Designing a minibinder against an LVIVD repeat-containing protein from Marinoscillum

Target sequence (possibly a single domain of the protein): MRVLISSLLMAGSLLIGCTDSFEPDFEQESVMGFKPIYADGDQQLALESARAIELAGKIYAYQNLLFVNEVGKGVHIFDNTDPKNPTNLRFLSIPGNNDVAIKKGVMYADSYNDLLALEVTQDTVLLLKRIESVMGFSEEYPFENNSYFECVDPEKGKVVGWERTELEKPKCYRP

Starting binder sequence: MRDAILRLIREFRDFKAEAKSSGDSDNPRVRRFFIRNVLQLIDELDIDDPDEAIELMREVRRLAR

Backbone model:
């Protein structure tokens, strides 16, 4: 039994095999940093035709209407005049949306980091106001000082977040 | 300052600290929780003018700095 324990401790020869010093792995080839998250550039704020629920989120009732969140994408609008038999009317597309509330006919909704005030009728949606970056978000660089990040690619769209991840030879740095 | 406004200022600070420590500023669960508190504040203060909502949120954000 003592010999087996000593043999396991002598497995330090695996460390010798991992010391291939000819590899320049220490030269920032891989480092923890931040990767930008881009908005879905194909999604627009719009009132669209009804469609099937795919990933339901929060449900919100208002007067004779029922709003069912499509997680990250907006709300399905149902006529709920007969609660046993709701009718799917329309889909309100809201990019990056997860929650709504209605106060005196004004819908307040999130859109990624923004707060929207909307007027929604049977046929249209009107953006009354947008409160940008409610959560103190930067599109240009991550929160953390002294961090590496994947440089923003303007062709990929608007940056809506940052994800901590391992980066290969990152070229951007926040001091 | 109303108690609801002070609560929202604390939620702003807590969100920023959590996002910084986790390194995930686009966490939908954390974002949704925070936005839900904002919507609740709008309802509690009976805000139905989008311009008033904008000014409130700017002031809360400034004070949460």
């Amino acid at each position: 039994m003592r010999v087996l324990i000593s043999s396991l401790l002598m497995a330090g020869s695996l460390l010798i095999g991992c010391t291939d010093s000819f590899e320049p792995d220490f030269e920032q080839e891989s480092v923890m940093g931040f990767k930008p998250i881009y908005a879905d550039g194909d999604q627009q704020l719009a009132l669209e035709s009804a469609r099937a629920i795919e990933l339901a989120g929060k449900i919100y009732a208002y007067q004779n209407l029922l709003f069912v969140n499509e997680v990250g994408k907006g709300v399905h609008i149902f006529d709920n005049t007969d609660p046993k038999n709701p009718t799917n009317l329309r889909f309100l597309s809201i990019p990056g949306n997860n929650d709504v509330a209605i106060k005196k006919g004004v819908m307040y909704a999130d859109s990624y980091n923004d707060l929207l005030a909307l007027e929604v009728t049977q046929d249209t949606v009107l953006l009354l106001k947008r409160i940008e970056s409610v959560m103190g978000f930067s599109e240009e660089y991550p929160f953390e000082n002294n961090s590496y990040f994947e440089c923003v690619d303007p062709e990929k769209g608007k940056v809506v977040g940052w994800e901590r991840t391992e980066l290969e030879k990152p070229k951007c740095y926040r001091p | 300052m109303r108690d609801a406004i002070l609560r929202l200022i604390r939620e702003f600070r807590d969100f920023k600290a959590e996002a910084k420590s986790s390194g995930d500023s686009d966490n939908p669960r954390v974002r949704r929780f925070f936005i839900r508190n904002v919507l609740q504040l709008i309802d509690e203060l009976d805000i139905d003018d989008p311009d008033e909502a904008i000014e409130l949120m700017r002031e809360v954000r400034r004070l949460a700095r």

All structures and changes in binding described here were computed, not measured.

Mutant 1. Lys20Glu, in the binder's first helix, came out about level with the starting design in the prediction. Neither lysine nor glutamate kept a stable contact with the target, which probably explains why reversing the charge mattered so little. The starting design remained the running best.

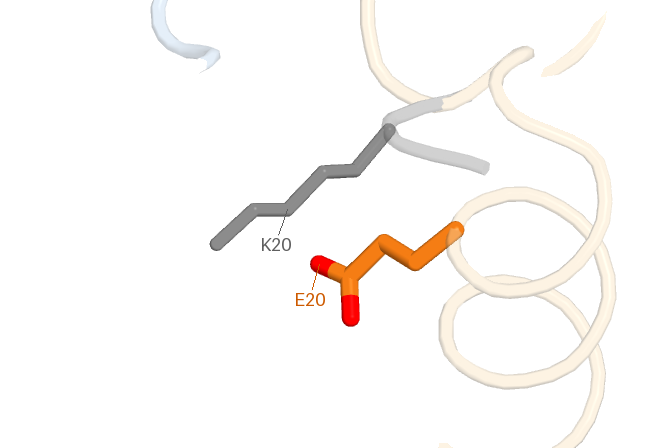
Lys20Glu, with the old side chain in gray and the new one in orange; target residues, blue in the close-ups, are too distant to appear here. Dashes in these pictures mark polar contacts in a single prediction; only those that persist from model to model count as bonds in the text.

Mutant 2. Asp46Tyr, in the loop between helices 2 and 3, came out behind in the prediction and was set aside. The aspartate had formed salt bridges with target Lys103 and Lys104, whereas the mutant could not be placed reliably on the target. A bulky, neutral ring was probably a poor substitute for a carboxylate beside these lysines.

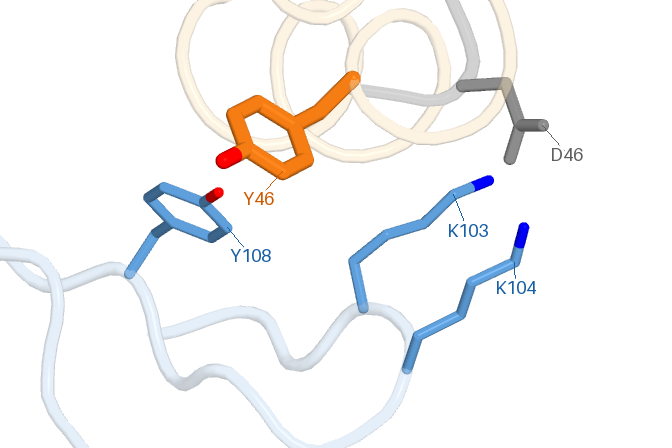
Asp46Tyr laid onto the earlier design's pose, with target Lys103, Lys104 and Tyr108.

Mutant 3. With Met57Ser, in helix 3, the binder fell behind in the prediction. Methionine had only grazed target Ile131 and Val134, and the serine mutant had no dependable binding mode. The small, polar side chain may have left this hydrophobic patch uncovered or weakened the binder's own core. Met57 stayed.

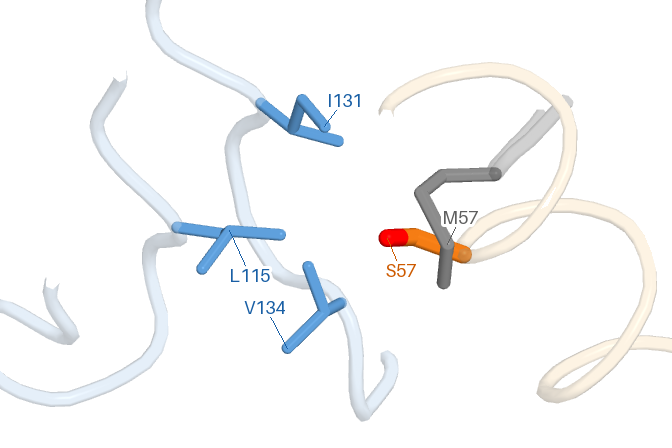
Met57Ser, with target Leu115, Ile131 and Val134.

Mutant 4. Arg32Phe/Leu39Tyr/Asp43Ala/Met57Phe finished behind the running best in the prediction and was dropped. Before the changes, binder Arg32 had rested against target Asn98, Leu39 had nestled among target Asp99, Val100, Tyr108 and Leu115, and Asp43 had paired with target Lys103. The mutant's placement was too uncertain to define new contacts. Added aromatic bulk or the missing salt bridge could have been responsible, but no mutation could be singled out.

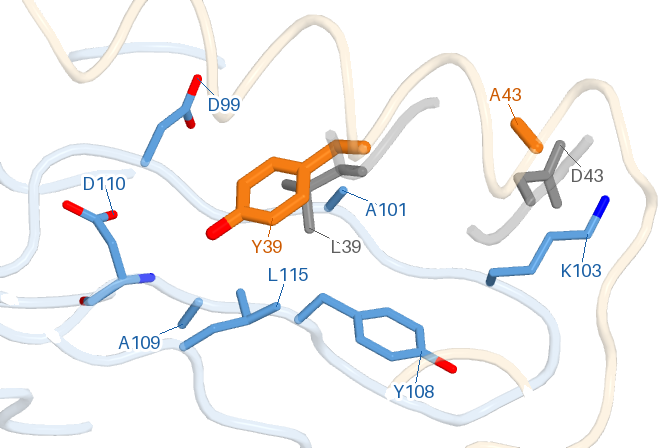
Leu39Tyr and Asp43Ala, with target residues including Asp99, Ala101, Lys103, Tyr108 and Leu115.

Mutant 5. Ile35Met, in helix 2, came out ahead in the prediction and became the running best. Isoleucine had lain against target Asp110; methionine kept that contact and also reached target Asn113 and Val134. Its longer, unbranched chain seems to have followed this partly polar, partly hydrophobic surface more closely.

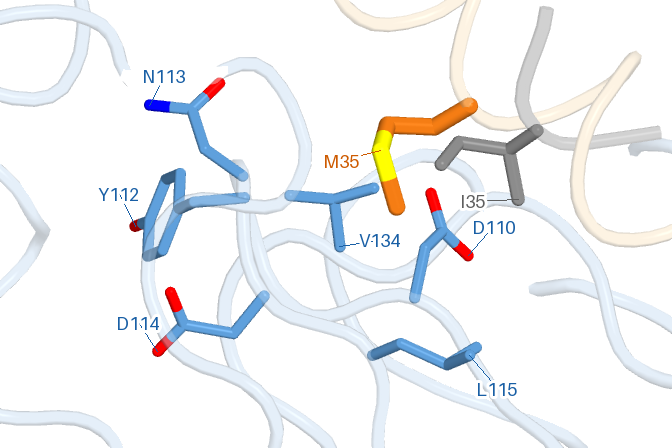
Ile35Met, with target residues including Asp110, Asn113, Leu115 and Val134.

Mutant 6. The prediction put Phe15Thr/Ala19His/Arg32Ser/Arg61Gln behind, so it was not kept. Threonine lost the contact that Phe15 had made with target Met135, and serine lost that of Arg32 with target Asn98. Position 19 stayed clear of the target, while Gln61 preserved the arginine's hydrogen bonds to the backbone of target Glu132 and Ser133. Reduced packing was a plausible cause, though the mutations were not tested separately.

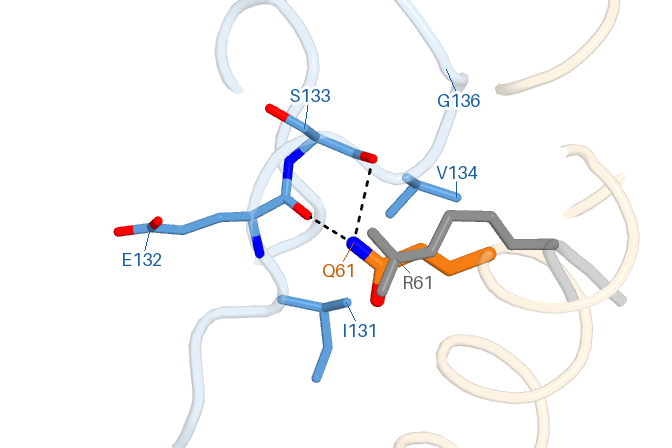
Arg61Gln, with target residues including Glu132, Ser133 and Val134.

Mutant 7. Arg61Asn, near the end of helix 3, came out far ahead in the prediction and was carried forward. Arginine had hydrogen-bonded to the backbone of target Glu132 and Ser133 and leaned on target Val134, yet asparagine merely brushed target Met135. The contacts did not explain the gain, although it suggested that those hydrogen bonds were dispensable.

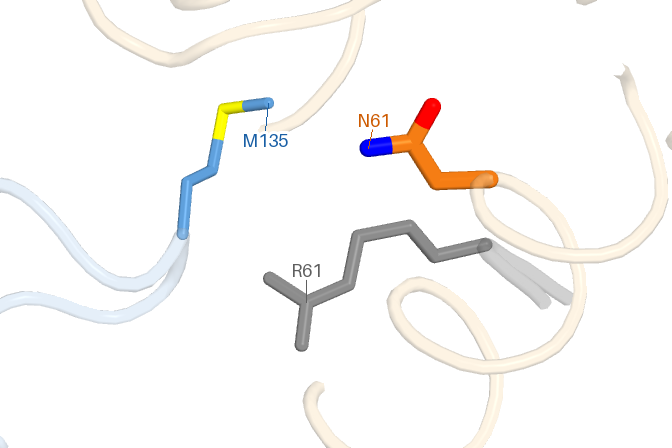
Arg61Asn, with the old binder laid onto the new pose beside target Met135.

Mutant 8. Asn27Phe, at the start of helix 2, landed far behind in the prediction. Asparagine had made no lasting contact, and phenylalanine now met target Met135, Phe137 and Phe143. However, neighboring binder Asp26 lost its packing and hydrogen bond with target Phe143. In this setting, the ring may have disrupted more than it added. The running best was unchanged.

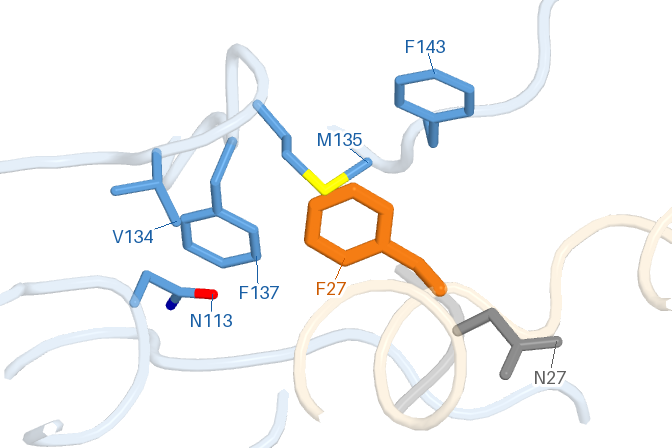
Asn27Phe, with target residues including Met135, Phe137 and Phe143.

Mutant 9. Ser22Leu/Phe34Leu/Met35Phe/Asp49Ser trailed the running best in the prediction and was discarded. Leu34 still touched target Val134 and Met135, but Phe35 lacked the methionine's contact with target Val134. Position 22 remained off the interface, and position 49 exchanged a glancing contact with target Lys129 for one with Tyr108. Poorer packing around target Val134 was one possible cause among these combined changes.

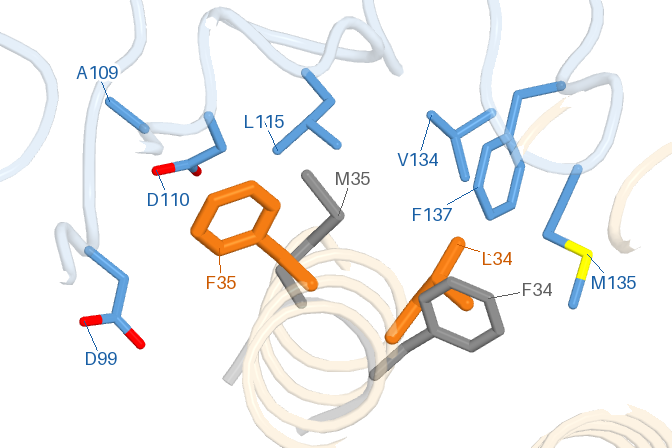
Met35Phe and Phe34Leu, with target residues including Asp110, Leu115, Val134 and Met135.

Mutant 10. Asp24Leu, in the loop between helices 1 and 2, came out far behind in the prediction. Aspartate had only skimmed target Met135, and leucine found no steady partner. Nearby, binder Asp26 lost its hydrogen bond to the backbone of target Phe143. Since aspartate often stabilizes turns, the loss may have reflected a change in loop shape. Asp24 was retained.

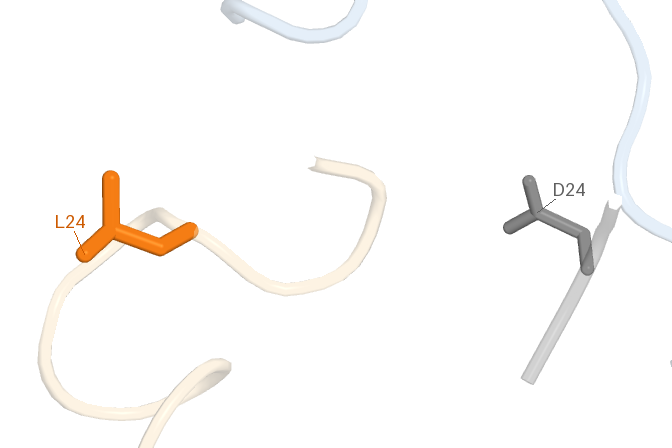
Asp24Leu, with the old binder laid onto the new pose and no target residue near enough to be drawn.

Mutant 11. Asn27Phe/Val30Ile/Asp43Met/Asp49Thr moved ahead in the prediction and became the running best. The binder shifted, and Phe27 now lay against target Phe137, Phe143, Gly161 and Trp162, forming a backbone-to-backbone hydrogen bond with Trp162. Ile30 lost the valine's faint contact with target Met135. Met43 gave up the aspartate's hydrogen bonds to target Tyr60 and Lys103 but stretched along target Ala101, Ile102 and Lys103, and the backbone of Thr49 hydrogen-bonded to target Tyr108. Because Asn27Phe alone had fallen far behind, its effect apparently depended on the accompanying mutations, and the gain could only be assigned to the set.

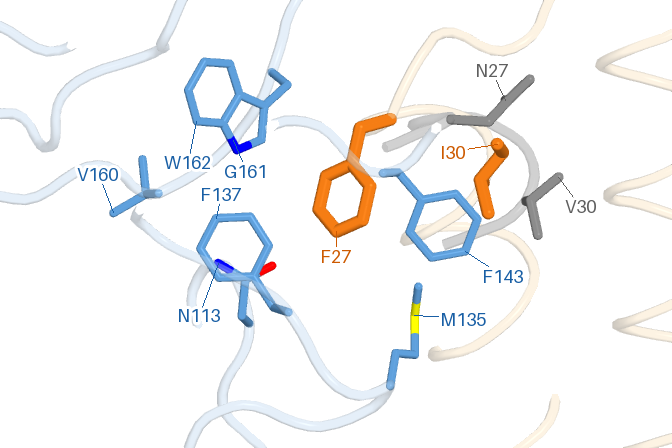
Asn27Phe and Val30Ile, with target residues including Met135, Phe137, Phe143, Gly161 and Trp162.

Mutant 12. Phe27Glu came out roughly even in the prediction, leaving the running best in place. Glutamate still touched target Phe143 and Trp162, and a hydrogen bond to the backbone of Phe143 replaced the one to Trp162. This polar contact may have offset the lost packing against target Phe137 and Gly161, suggesting that position 27 did not need an aromatic ring.

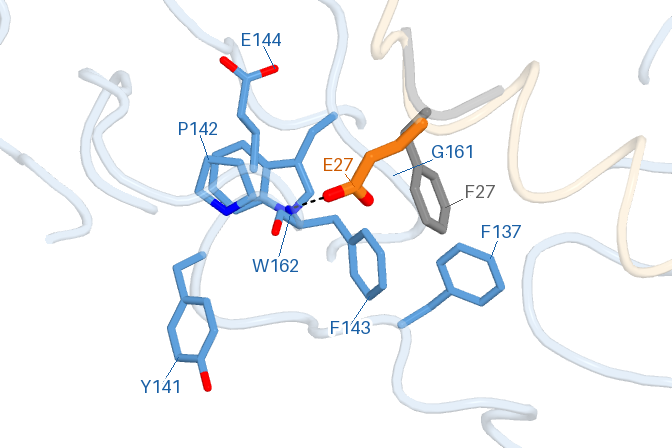
Phe27Glu, with target residues including Phe137, Phe143, Gly161 and Trp162.

Mutant 13. For Met35Arg, the prediction placed the binder far behind. Methionine had fitted against target Asp110, Asn113, Asp114 and Val134, whereas arginine turned toward target Asn98 and Asp99, with no salt bridge seen. Despite the acidic surroundings, the site appeared to prefer a flexible, nonpolar side chain to a positive charge. Met35 was kept.

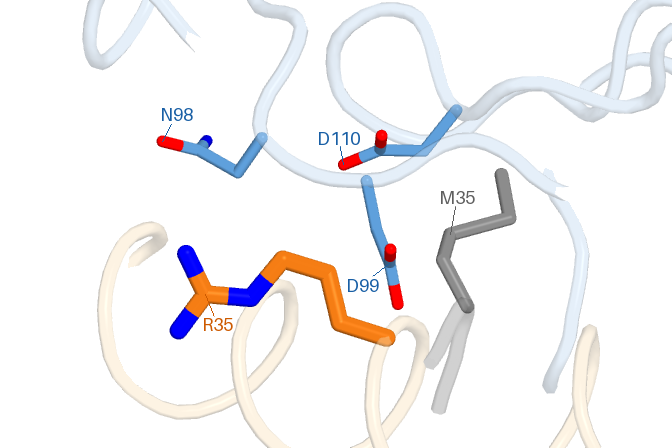
Met35Arg, with the old binder laid onto the new pose beside target Asn98, Asp99 and Asp110.

Mutant 14. Ile42Leu, late in helix 2, came out behind in the prediction and was not adopted. Both residues touched target Tyr108 and hydrogen-bonded through their backbone to target Lys103, so the local contacts did not account for the difference. Farther away, binder Ser25, Phe27 and Arg31 lost hydrogen bonds to target Glu144, Trp162 and Tyr112, respectively. The altered branching may have changed how the helix sat.

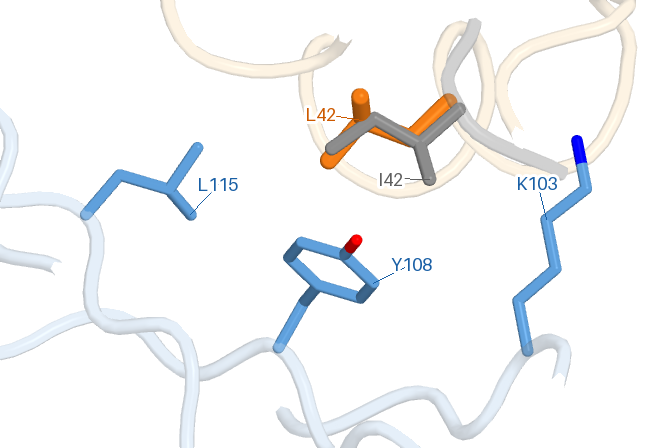
Ile42Leu, with target Lys103, Tyr108 and Leu115.

Mutant 15. Val38Lys, in the middle of helix 2, ended far behind in the prediction. Valine had made light contact with target Leu115, while lysine reached target Val134, and binder Phe27 lost its hold on target Trp162. Placing a charged side chain among hydrophobic residues, without an evident counter-charge, was probably costly. Val38 stayed.

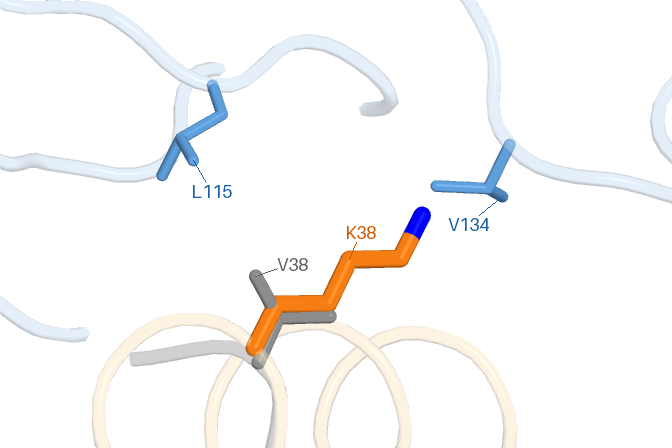
Val38Lys, with target Leu115 and Val134.

Mutant 16. Ile30Val, which restored the original residue in helix 2, came out behind in the prediction. Isoleucine had no persistent target contact and valine only grazed target Phe143, but binder Phe27 no longer rested against target Trp162. Ile30 may therefore have helped indirectly, by supporting this end of the helix, and it was retained.

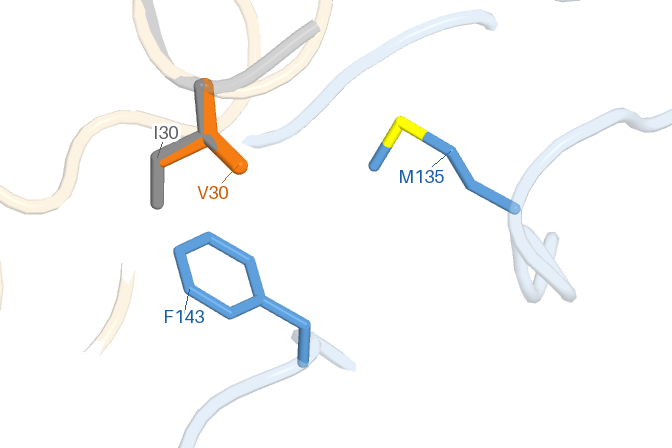
Ile30Val, with target Met135 and Phe143.

The best design overall was mutant 11, which carried Asn27Phe/Val30Ile/Ile35Met/Asp43Met/Asp49Thr/Arg61Asn. It came out far ahead of the starting design in the prediction, with a confidently modelled interface.

Final binder sequence: MRDAILRLIREFRDFKAEAKSSGDSDFPRIRRFFMRNVLQLIMELDIDTPDEAIELMREVNRLAR

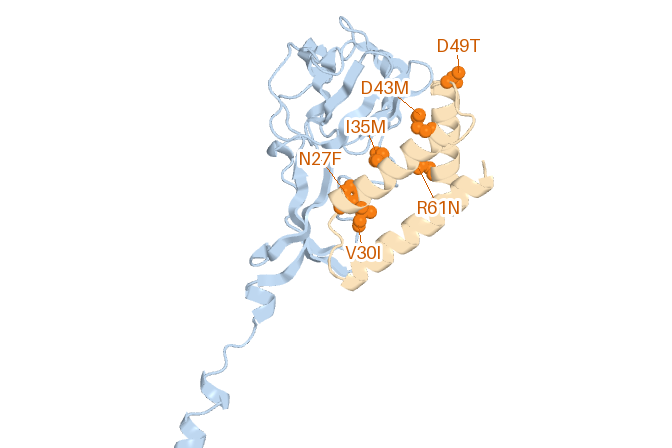
The final complex, with the target in pale blue, the binder in pale orange and the side chains that differ from the start as orange spheres.

Overall, the predictions favored a binder whose second helix laid nonpolar side chains across the target's strands. Methionine was the preferred residue of those tried at position 35, against target Asp110, Asn113 and Val134, and isoleucine was preferred to leucine at 42, against target Tyr108. Binder Leu39 and Met43 covered the stretch from target Asp99 to Lys103, while Phe34 and Met57 met the hydrophobic patch around target Val134, although Leu39, Met43 and Phe34 were never varied alone.

Around this core, the predictions favored acidic residues in the loop facing target Lys103 and Lys104, aspartate at 24, isoleucine at 30 and asparagine over arginine at 61. Binder Arg31 hydrogen-bonded to target Tyr112, Asn113 and Val160, and Arg36 and Asp51 formed salt bridges with target Asp99 and Lys129, respectively, but these positions went untested. Position 27 accepted phenylalanine or glutamate beside target Phe143 and Trp162 once the accompanying mutations were present. The predictions disfavored positive charge at 35 or 38, serine at 57, hydrophobic or aromatic replacements for the loop aspartates at 24 and 46, and phenylalanine introduced alone at 27.